The target is a DUF3616 domain-containing protein from an unclassified Mesorhizobium.

Target sequence: MSFLDLGSLAICDLSQNGTDIFIIAGLVGDAMGPFRLYRWKPDVTPLIQHPEKLYDWPTGSEKPEGLCFLERNGKPGHLIVYDRPDESRIEGSAYAADWMATD

Starting binder sequence: GRPFFRRRRRLVNSPNGRLTYRPIVLLTLNPDDTISITDEDGVTDIIPISSPDFQGANFRFVRDDDGNLYLERVTDEDGRTTVRRILINQPLPQ

Backbone model:
């Protein structure tokens, strides 16, 4: 059994790519922050694990809600999708998501 | 999609101080229940809405009867199942 140190945030979503686990951490419910992106390389030994913080979303800006694996052009990566997106993410019938290379 | 990609570009900082360029991709739901994913260079991947490649721990893309695309989050904590849908996309007006 392992515990993750996410700076007192809860897991909102997670996605796996190989041995790495990517985590959107935040407050539960409708809170608009703080939200962080972590990368966790699971370790078999310590009871408490300390994932690497990759990004802090600006407070009150957007609510990241979805994280899923998506390979593009032969490169592994992750799609990040937002709840109640800023109008600038709505482009006609299309939605502007973020994509993050995981390598 | 050239102008709106420029409008939404941003950097992702790492804890080691290194800036990471993170491209924006456009998601469009097609009538055949596939999703077109288009990058800044105009390269488009087409993936079925039900593809295992859209594997988050607790989410999937869902199309409703009106043609709206949702991200559906399903969580199961201590026997309680919670389902919420986040509107991603609406079809173009007819």
């Amino acid at each position: 059994m392992s515990f993750l140190d996410l700076g007192s945030l809860a897991i909102c979503d997670l996605s796996q790519n190989g041995t790495d686990i990517f985590i959107i951490a935040g407050l539960v419910g409708d809170a608009m922050g703080p939200f962080r992106l972590y990368r966790w390389k699971p370790d078999v030994t310590p009871l408490i694990q300390h994932p690497e913080k990759l990004y802090d979303w600006p407070t009150g800006s957007e609510k990241p809600e979805g994280l899923c694996f998506l390979e593009r052009n032969g490169k592994p990566g992750h799609l990040i999708v937002y709840d109640r997106p800023d109008e600038s993410r709505i482009e006609g019938s299309a939605y502007a998501a973020d994509w993050m290379a995981t390598d | 999609g050239r102008p709106f990609f420029r409008r939404r570009r941003r950097l992702v900082n790492s804890p080691n101080g290194r800036l990471t360029y993170r491209p924006i991709v456009l998601l469009t739901l097609n009538p055949d229940d596939t999703i077109s994913i288009t990058d800044e260079d105009g390269v488009t991947d087409i993936i079925p809405i039900s593809s295992p490649d859209f594997q988050g721990a607790n989410f999937r893309f869902v199309r409703d009867d009106d043609g709206n695309l949702y991200l559906e989050r399903v969580t199961d904590e201590d026997g309680r199942t919670t389902v919420r849908r986040i509107l991603i996309n609406q079809p173009l007006p007819q």

All structures and binding effects described here were predicted by computation, not measured in experiments.

## Variant 1: Strands 1 and 3

Together, P23Q and V43D were predicted to strengthen binding. Like the proline, binder Q23 packed against target W99 and paired with its backbone, but it also hydrogen-bonded to target R72. Binder D43 added a backbone hydrogen bond to that arginine, so either substitution may have helped. Both were carried forward as the baseline, the best design so far.

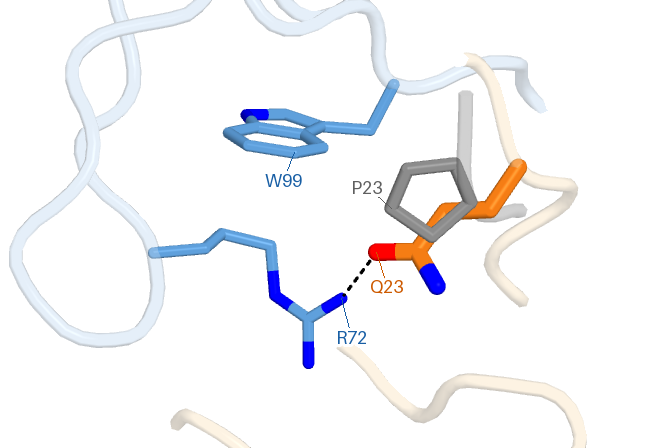
P23Q beside target R72 and W99, with the old side chain in gray, the new one in orange and target residues in blue. Dashes in these pictures mark polar contacts in a single prediction; the text counts only contacts that most of the models share.

## Variant 2: Three charge changes

The predicted effect of F4R, F59E and R84E was negative. Binder F59 had rested on target G66, L67 and C68, while binder R84 formed salt bridges with target E65 and D83. The glutamates sat near target D13 and E65, probably replacing those attractions with repulsion. Binder position 4 shifted from target A96 to E91.

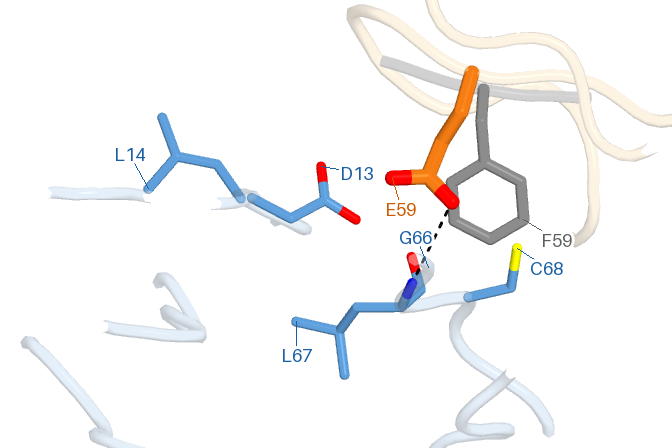
F59E with target D13, L14, G66, L67 and C68.

## Variant 3: Two loop positions

V12P and Q90R left predicted binding essentially unchanged. The binder's new proline gave up the valine's packing against target Y55, and position 90 only grazed target S93 with either side chain. The baseline stayed as it was.

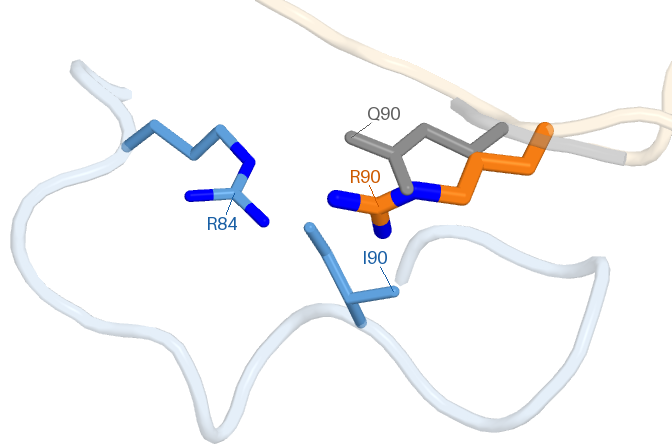
Q90R with target R84 and I90.

## Variant 4: The loop pair plus a leucine

Combining I88L with V12P and Q90R was predicted to boost binding. On binder strand 6, I88 had contacted target Y95, whereas leucine also reached target V81. Since the loop pair alone had been neutral, I88L appeared to make the difference, perhaps because its branching better suited this hydrophobic patch. All three substitutions entered the baseline.

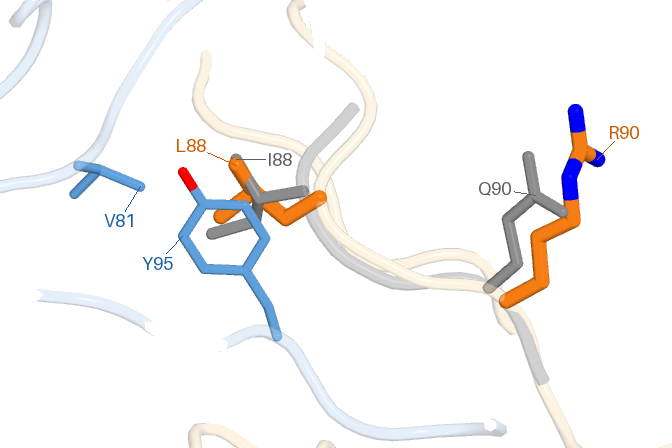
I88L and Q90R with target V81 and Y95.

## Variant 5: Strands 4 and 5

F59L with R73E was predicted to weaken binding sharply. Binder R73 had formed salt bridges with target D13 and E65 and hydrogen bonds to the target backbone at C12 and E65. Glutamate lost these and brought a like charge near target D13, a likely penalty. Binder L59 also covered less of the target than phenylalanine had, retaining only target L67.

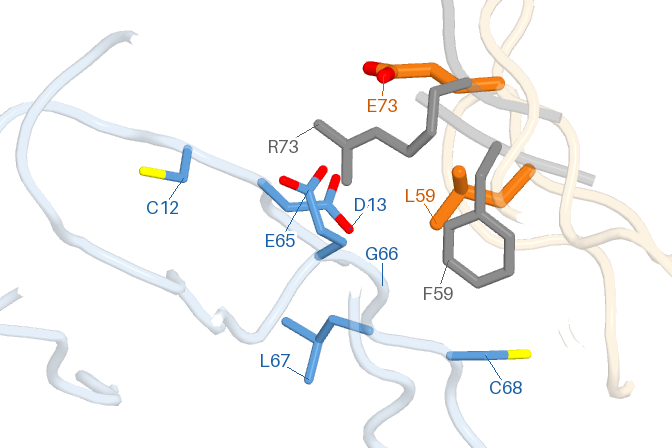
F59L and R73E with target C12, D13, E65, G66, L67 and C68.

## Variant 6: Two polar positions

D45R and N89S made no appreciable difference to predicted binding and were not kept. Binder position 45 traded a salt bridge with target R72 for a hydrogen bond to the backbone of target E71. Binder S89 stayed against target S93 and A94 without the asparagine's hydrogen bond. Both original polar interactions seemed replaceable.

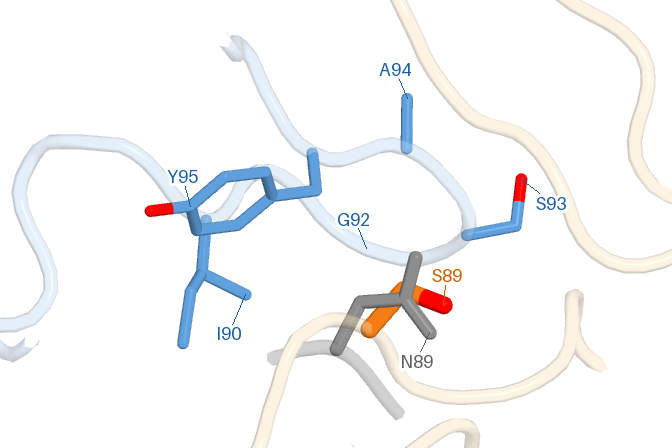
N89S with target I90, G92, S93, A94 and Y95.

## Variant 7: Strand 1 and a loop

R22V, L27F and F54N were predicted to diminish binding. Binder V22 lacked the arginine's hydrogen bond to target Y55 and salt bridge with target D98. Binder F27 retained its backbone pairing and contact with target L79, but no longer packed against target Y95 or A97. Binder N54 lost the ring's contact with target C68. Any of these losses could have contributed.

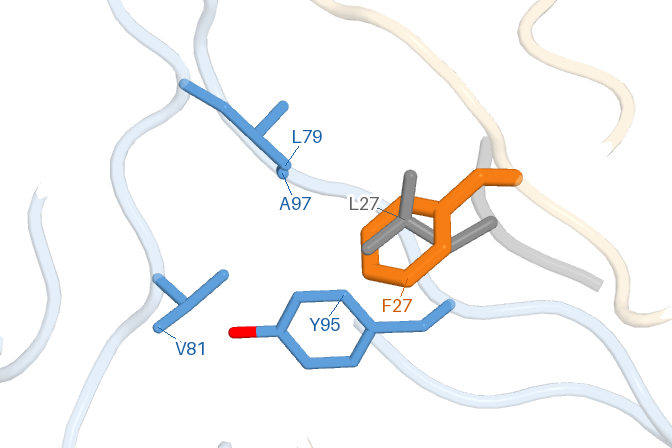
L27F with target L79, V81, Y95 and A97.

## Variant 8: Two tyrosines and an alanine

For F4Y, I37Y and L88A, the predicted effect was negative. Alanine at binder position 88 reached neither target V81 nor Y95, making lost hydrophobic packing a plausible cause. Binder Y37 still lay against target L70, and position 4 made little contact before or after.

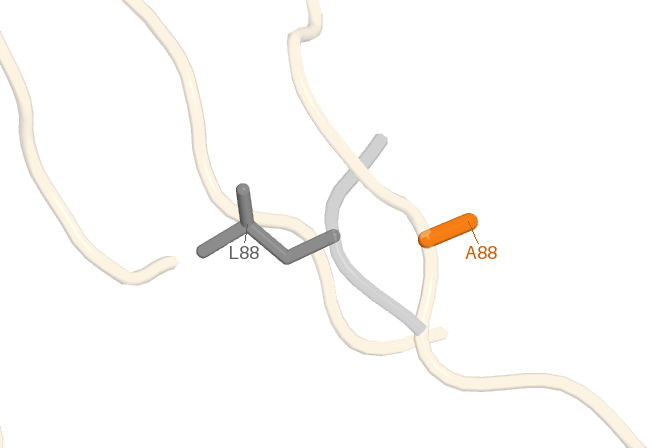
L88A, with the old binder overlaid on the new pose and no target residue near enough to draw.

## Variant 9: Strands 1 and 5

R22N, L69F and L71Y were predicted to strengthen binding. Binder Y71 kept the leucine's packing against target V81, reached target G66, and hydrogen-bonded to target D13 and the backbone of target L67. A ring tipped with a hydroxyl plausibly suited this partly polar surface, though it was not tested alone. Binder N22 lost the arginine's links to target Y55 and D98, and binder F69 made no lasting contact. All three joined the baseline.

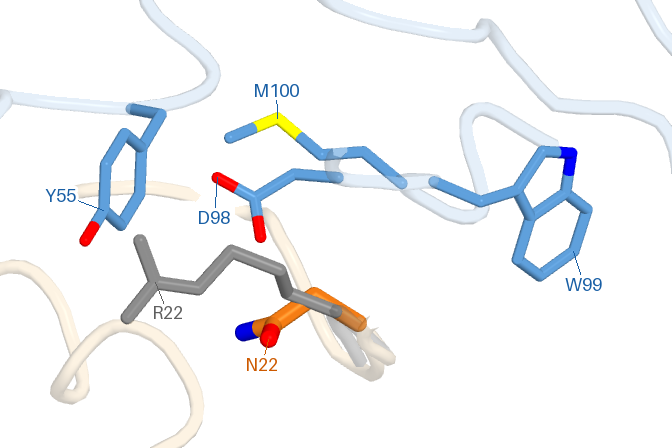
R22N with target Y55, D98, W99 and M100.

## Variant 10: Two loops and strand 4

Binding was predicted to weaken with R8H, F61I and L92G. Binder H8 removed a like charge near target R89 but lost the salt bridge with target E62. Binder I61 did not reach target C68 as the phenylalanine had. Binder L92 had only brushed the target, so the other losses offered the more direct explanations.

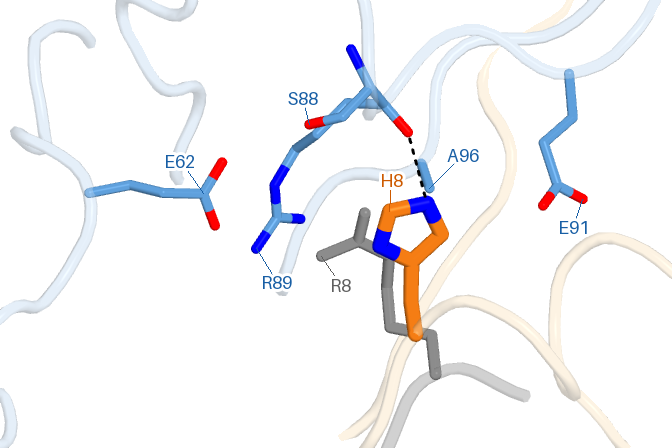
R8H with target E62, S88, R89, E91 and A96.

## Variant 11: Around strand 1

The predicted effect of L19V, T20P and T28V was roughly neutral, and the baseline stood. Binder V19 lost backbone pairing with target L54 and contact with target M100. Meanwhile, binder P20 settled against target Y55 and M100, and binder V28 against target S93 and A94. The gains and losses may have cancelled.

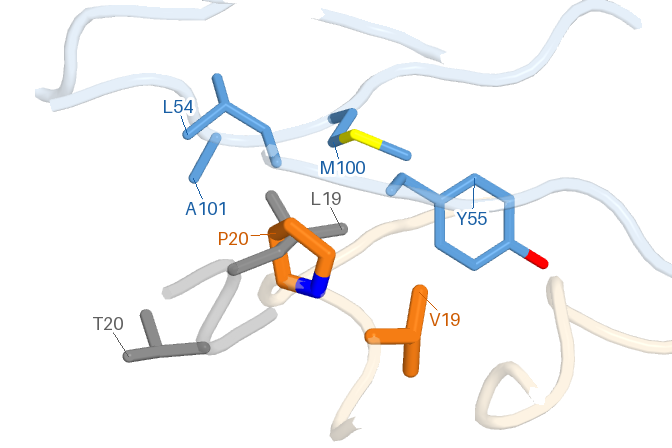
L19V and T20P with target L54, Y55, M100 and A101, with the old binder overlaid on the new pose.

## Variant 12: Charges on strand 1

V25K and T28D were predicted to diminish binding greatly. The variant could not be placed reliably on the target, leaving its contacts unknown. Binder V25 had paired with the backbone of target A97 and nestled against target A97 and W99, whereas binder T28 made little contact. Burying lysine in that nonpolar site was a likely problem, although the aspartate could not be excluded.

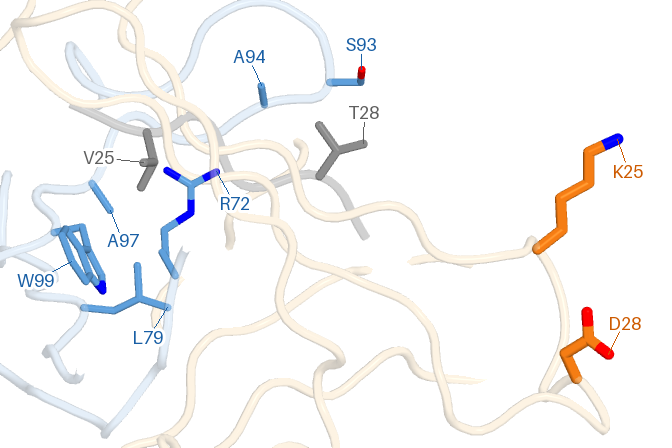
V25K and T28D overlaid on the earlier design's pose, with target R72, L79, S93, A94, A97 and W99.

## Variant 13: Loop positions and strand 2

R8H, P15I and I37M had a negative predicted effect. As in variant 10, binder H8 lost the salt bridge with target E62, suggesting that the arginine was useful, though neither variant isolated it. Nearby, binder L11 lost target W57, and binder P12 lost its contacts with target Y55 and P58. Binder I15 only skimmed target L54, while binder M37 stayed against target L70.

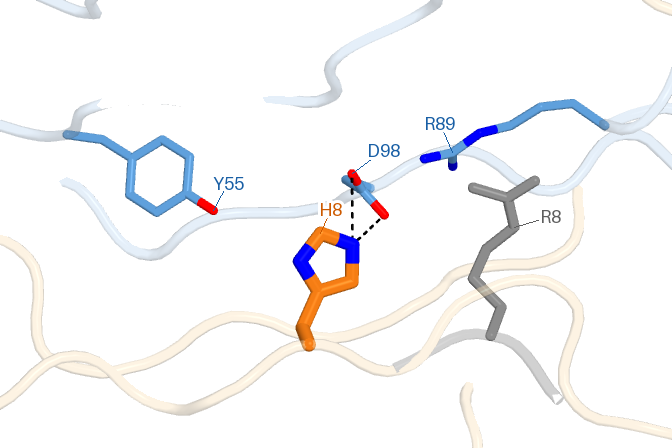
R8H with target Y55, R89 and D98, with the old binder overlaid on the new pose.

## Variant 14: Three aromatic substitutions

Y71F, L88Y and L92F were predicted to weaken binding. Without its hydroxyl, binder position 71 lost its hydrogen bonds to target D13 and L67. Binder Y88 no longer packed against target Y95, perhaps because the ring was too bulky for the leucine's site. New packing between binder F92 and target S93 apparently did not compensate.

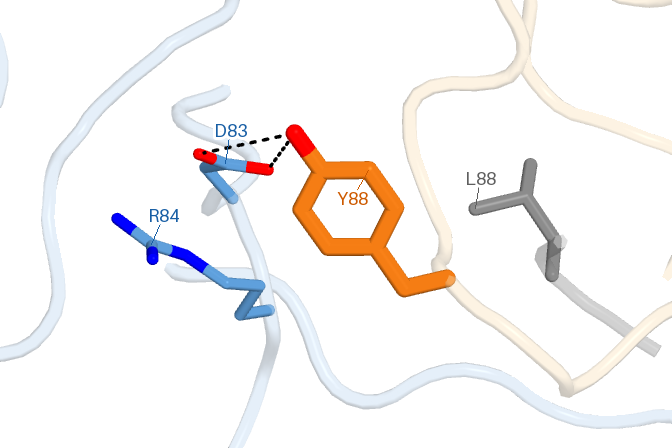
L88Y with target D83 and R84, with the old binder overlaid on the new pose.

## Variant 15: Strands 4, 5 and 6

Predicted binding held about steady with F59R, Y71F and N89L, which were not adopted. Binder F71 again lacked the tyrosine's hydrogen bonds, but binder R59 formed a salt bridge with target D13 and bonded to the backbone of target L14 and L67. The arginine may thus have taken over the hydroxyl's job. Binder L89 exchanged a hydrogen bond to target S93 for packing against target Y95.

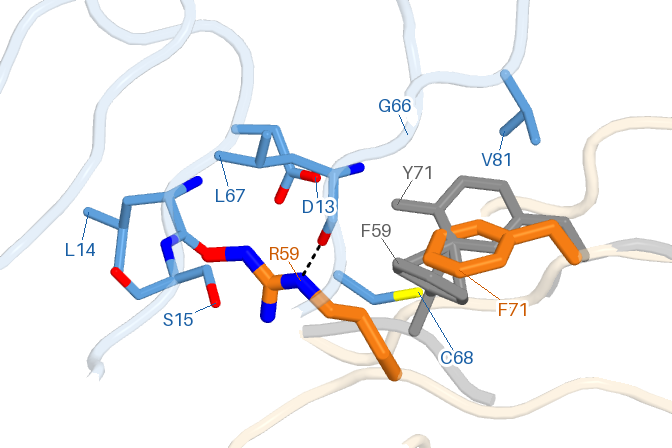
Y71F and F59R with target D13, L14, S15, G66, L67, C68 and V81.

## Variant 16: Strand 5 and a proline

The predicted effect of P12A, Y71D and R73L was strongly negative. Neither binder D71 nor L73 kept a stable contact, so the network their predecessors had made with target D13, E65 and L67 disappeared. Adding an acid while removing a positive charge probably suited this acidic patch poorly. Binder A12 also lost the proline's backbone hydrogen bond to target Y55 and packing against target P58.

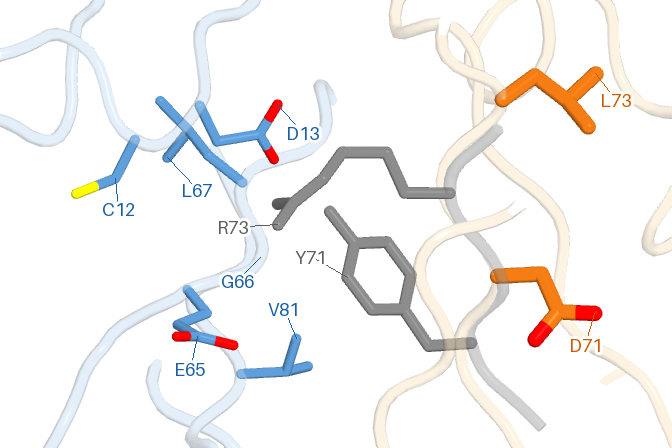
Y71D and R73L with target C12, D13, E65, G66, L67 and V81.

## Variant 17: Strands 1, 2 and 5

L27A, I37E and R73F were predicted to weaken binding severely. No dependable bound arrangement emerged, so only the old contacts offered clues. The substitutions shortened a binder side chain that had fitted against target L79, Y95 and A97, put a charge where isoleucine had met target L70, and removed the arginine that paired with target D13 and E65. Each could have been costly.

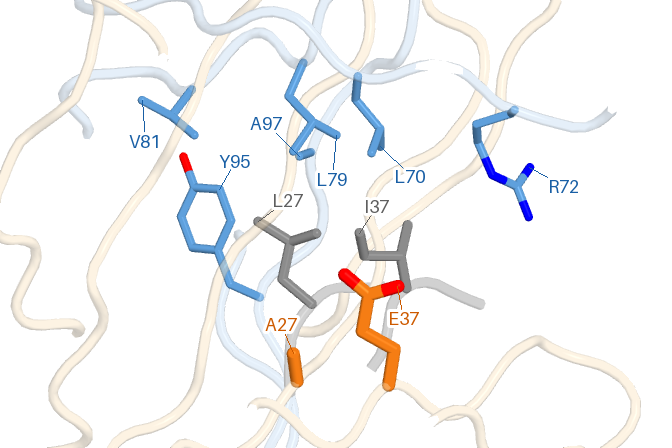
L27A and I37E overlaid on the earlier design's pose, with target L70, R72, L79, V81, Y95 and A97.

## Variant 18: Two tyrosines and a glutamine

With L27Y, G56Q and R73Y, binding was predicted to diminish steeply. The modelled complex was again too uncertain to interpret. Tyrosine may have crowded binder position 27 and could not supply the charge of binder R73. Glutamine might also have disturbed the binder loop where G56 had made backbone hydrogen bonds with target S15 and Q16.

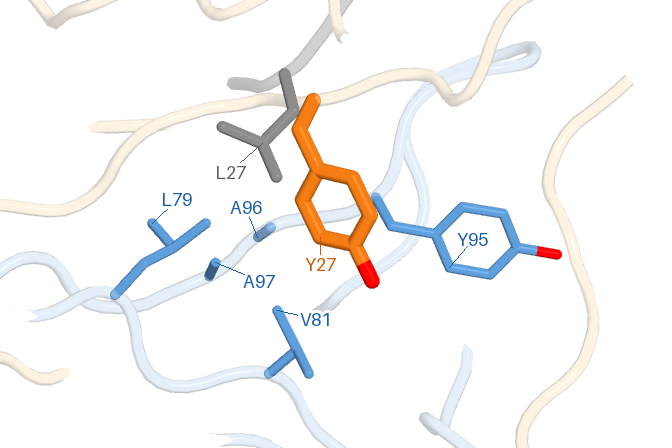
L27Y with target L79, V81, Y95, A96 and A97.

## What the predictions favor

The best design overall was variant 9, predicted to bind far more strongly than the starting binder. It carried V12P, R22N, P23Q, V43D, L69F, L71Y, I88L and Q90R.

Final binder sequence: GRPFFRRRRRLPNSPNGRLTYNQIVLLTLNPDDTISITDEDGDTDIIPISSPDFQGANFRFVRDDDGNFYYERVTDEDGRTTVRRILLNRPLPQ

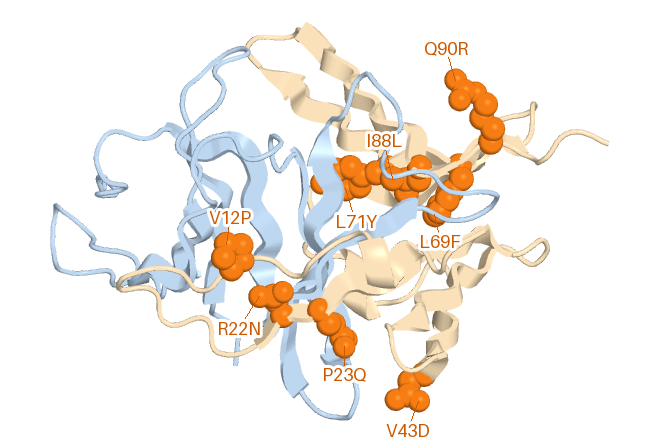
The whole final complex, with the target in pale blue, the binder in pale orange and side chains that differ from the start as orange spheres.

Because the substitutions came in groups, preferences at single positions remain inferences. The predictions favor a binder whose first strand pairs with the target backbone from Y95 to A101, with moderately sized aliphatic side chains at binder V25 and L27. They also favor nonpolar packing by binder I37 against target L70 and by binder F54 and F61 against target C68. At binder position 88, near target V81 and Y95, leucine fared best among the side chains tried.

Facing acidic target D13 and E65, the predictions favor positive charges and hydrogen bond donors: binder R73, R84 and Y71, with arginine at position 59 a possible substitute for the tyrosine's hydroxyl. Every variant that replaced binder R73 had much weaker predicted binding. Elsewhere, the favored design pairs binder R8 with target E62 and surrounds target R72 with polar or acidic residues, including binder Q23 and D43.

The predictions argue against acids at binder positions 59, 71, 73 and 84, charges at the nonpolar positions 25 and 37, and either alanine or an aromatic ring in place of the leucines at 27 and 88.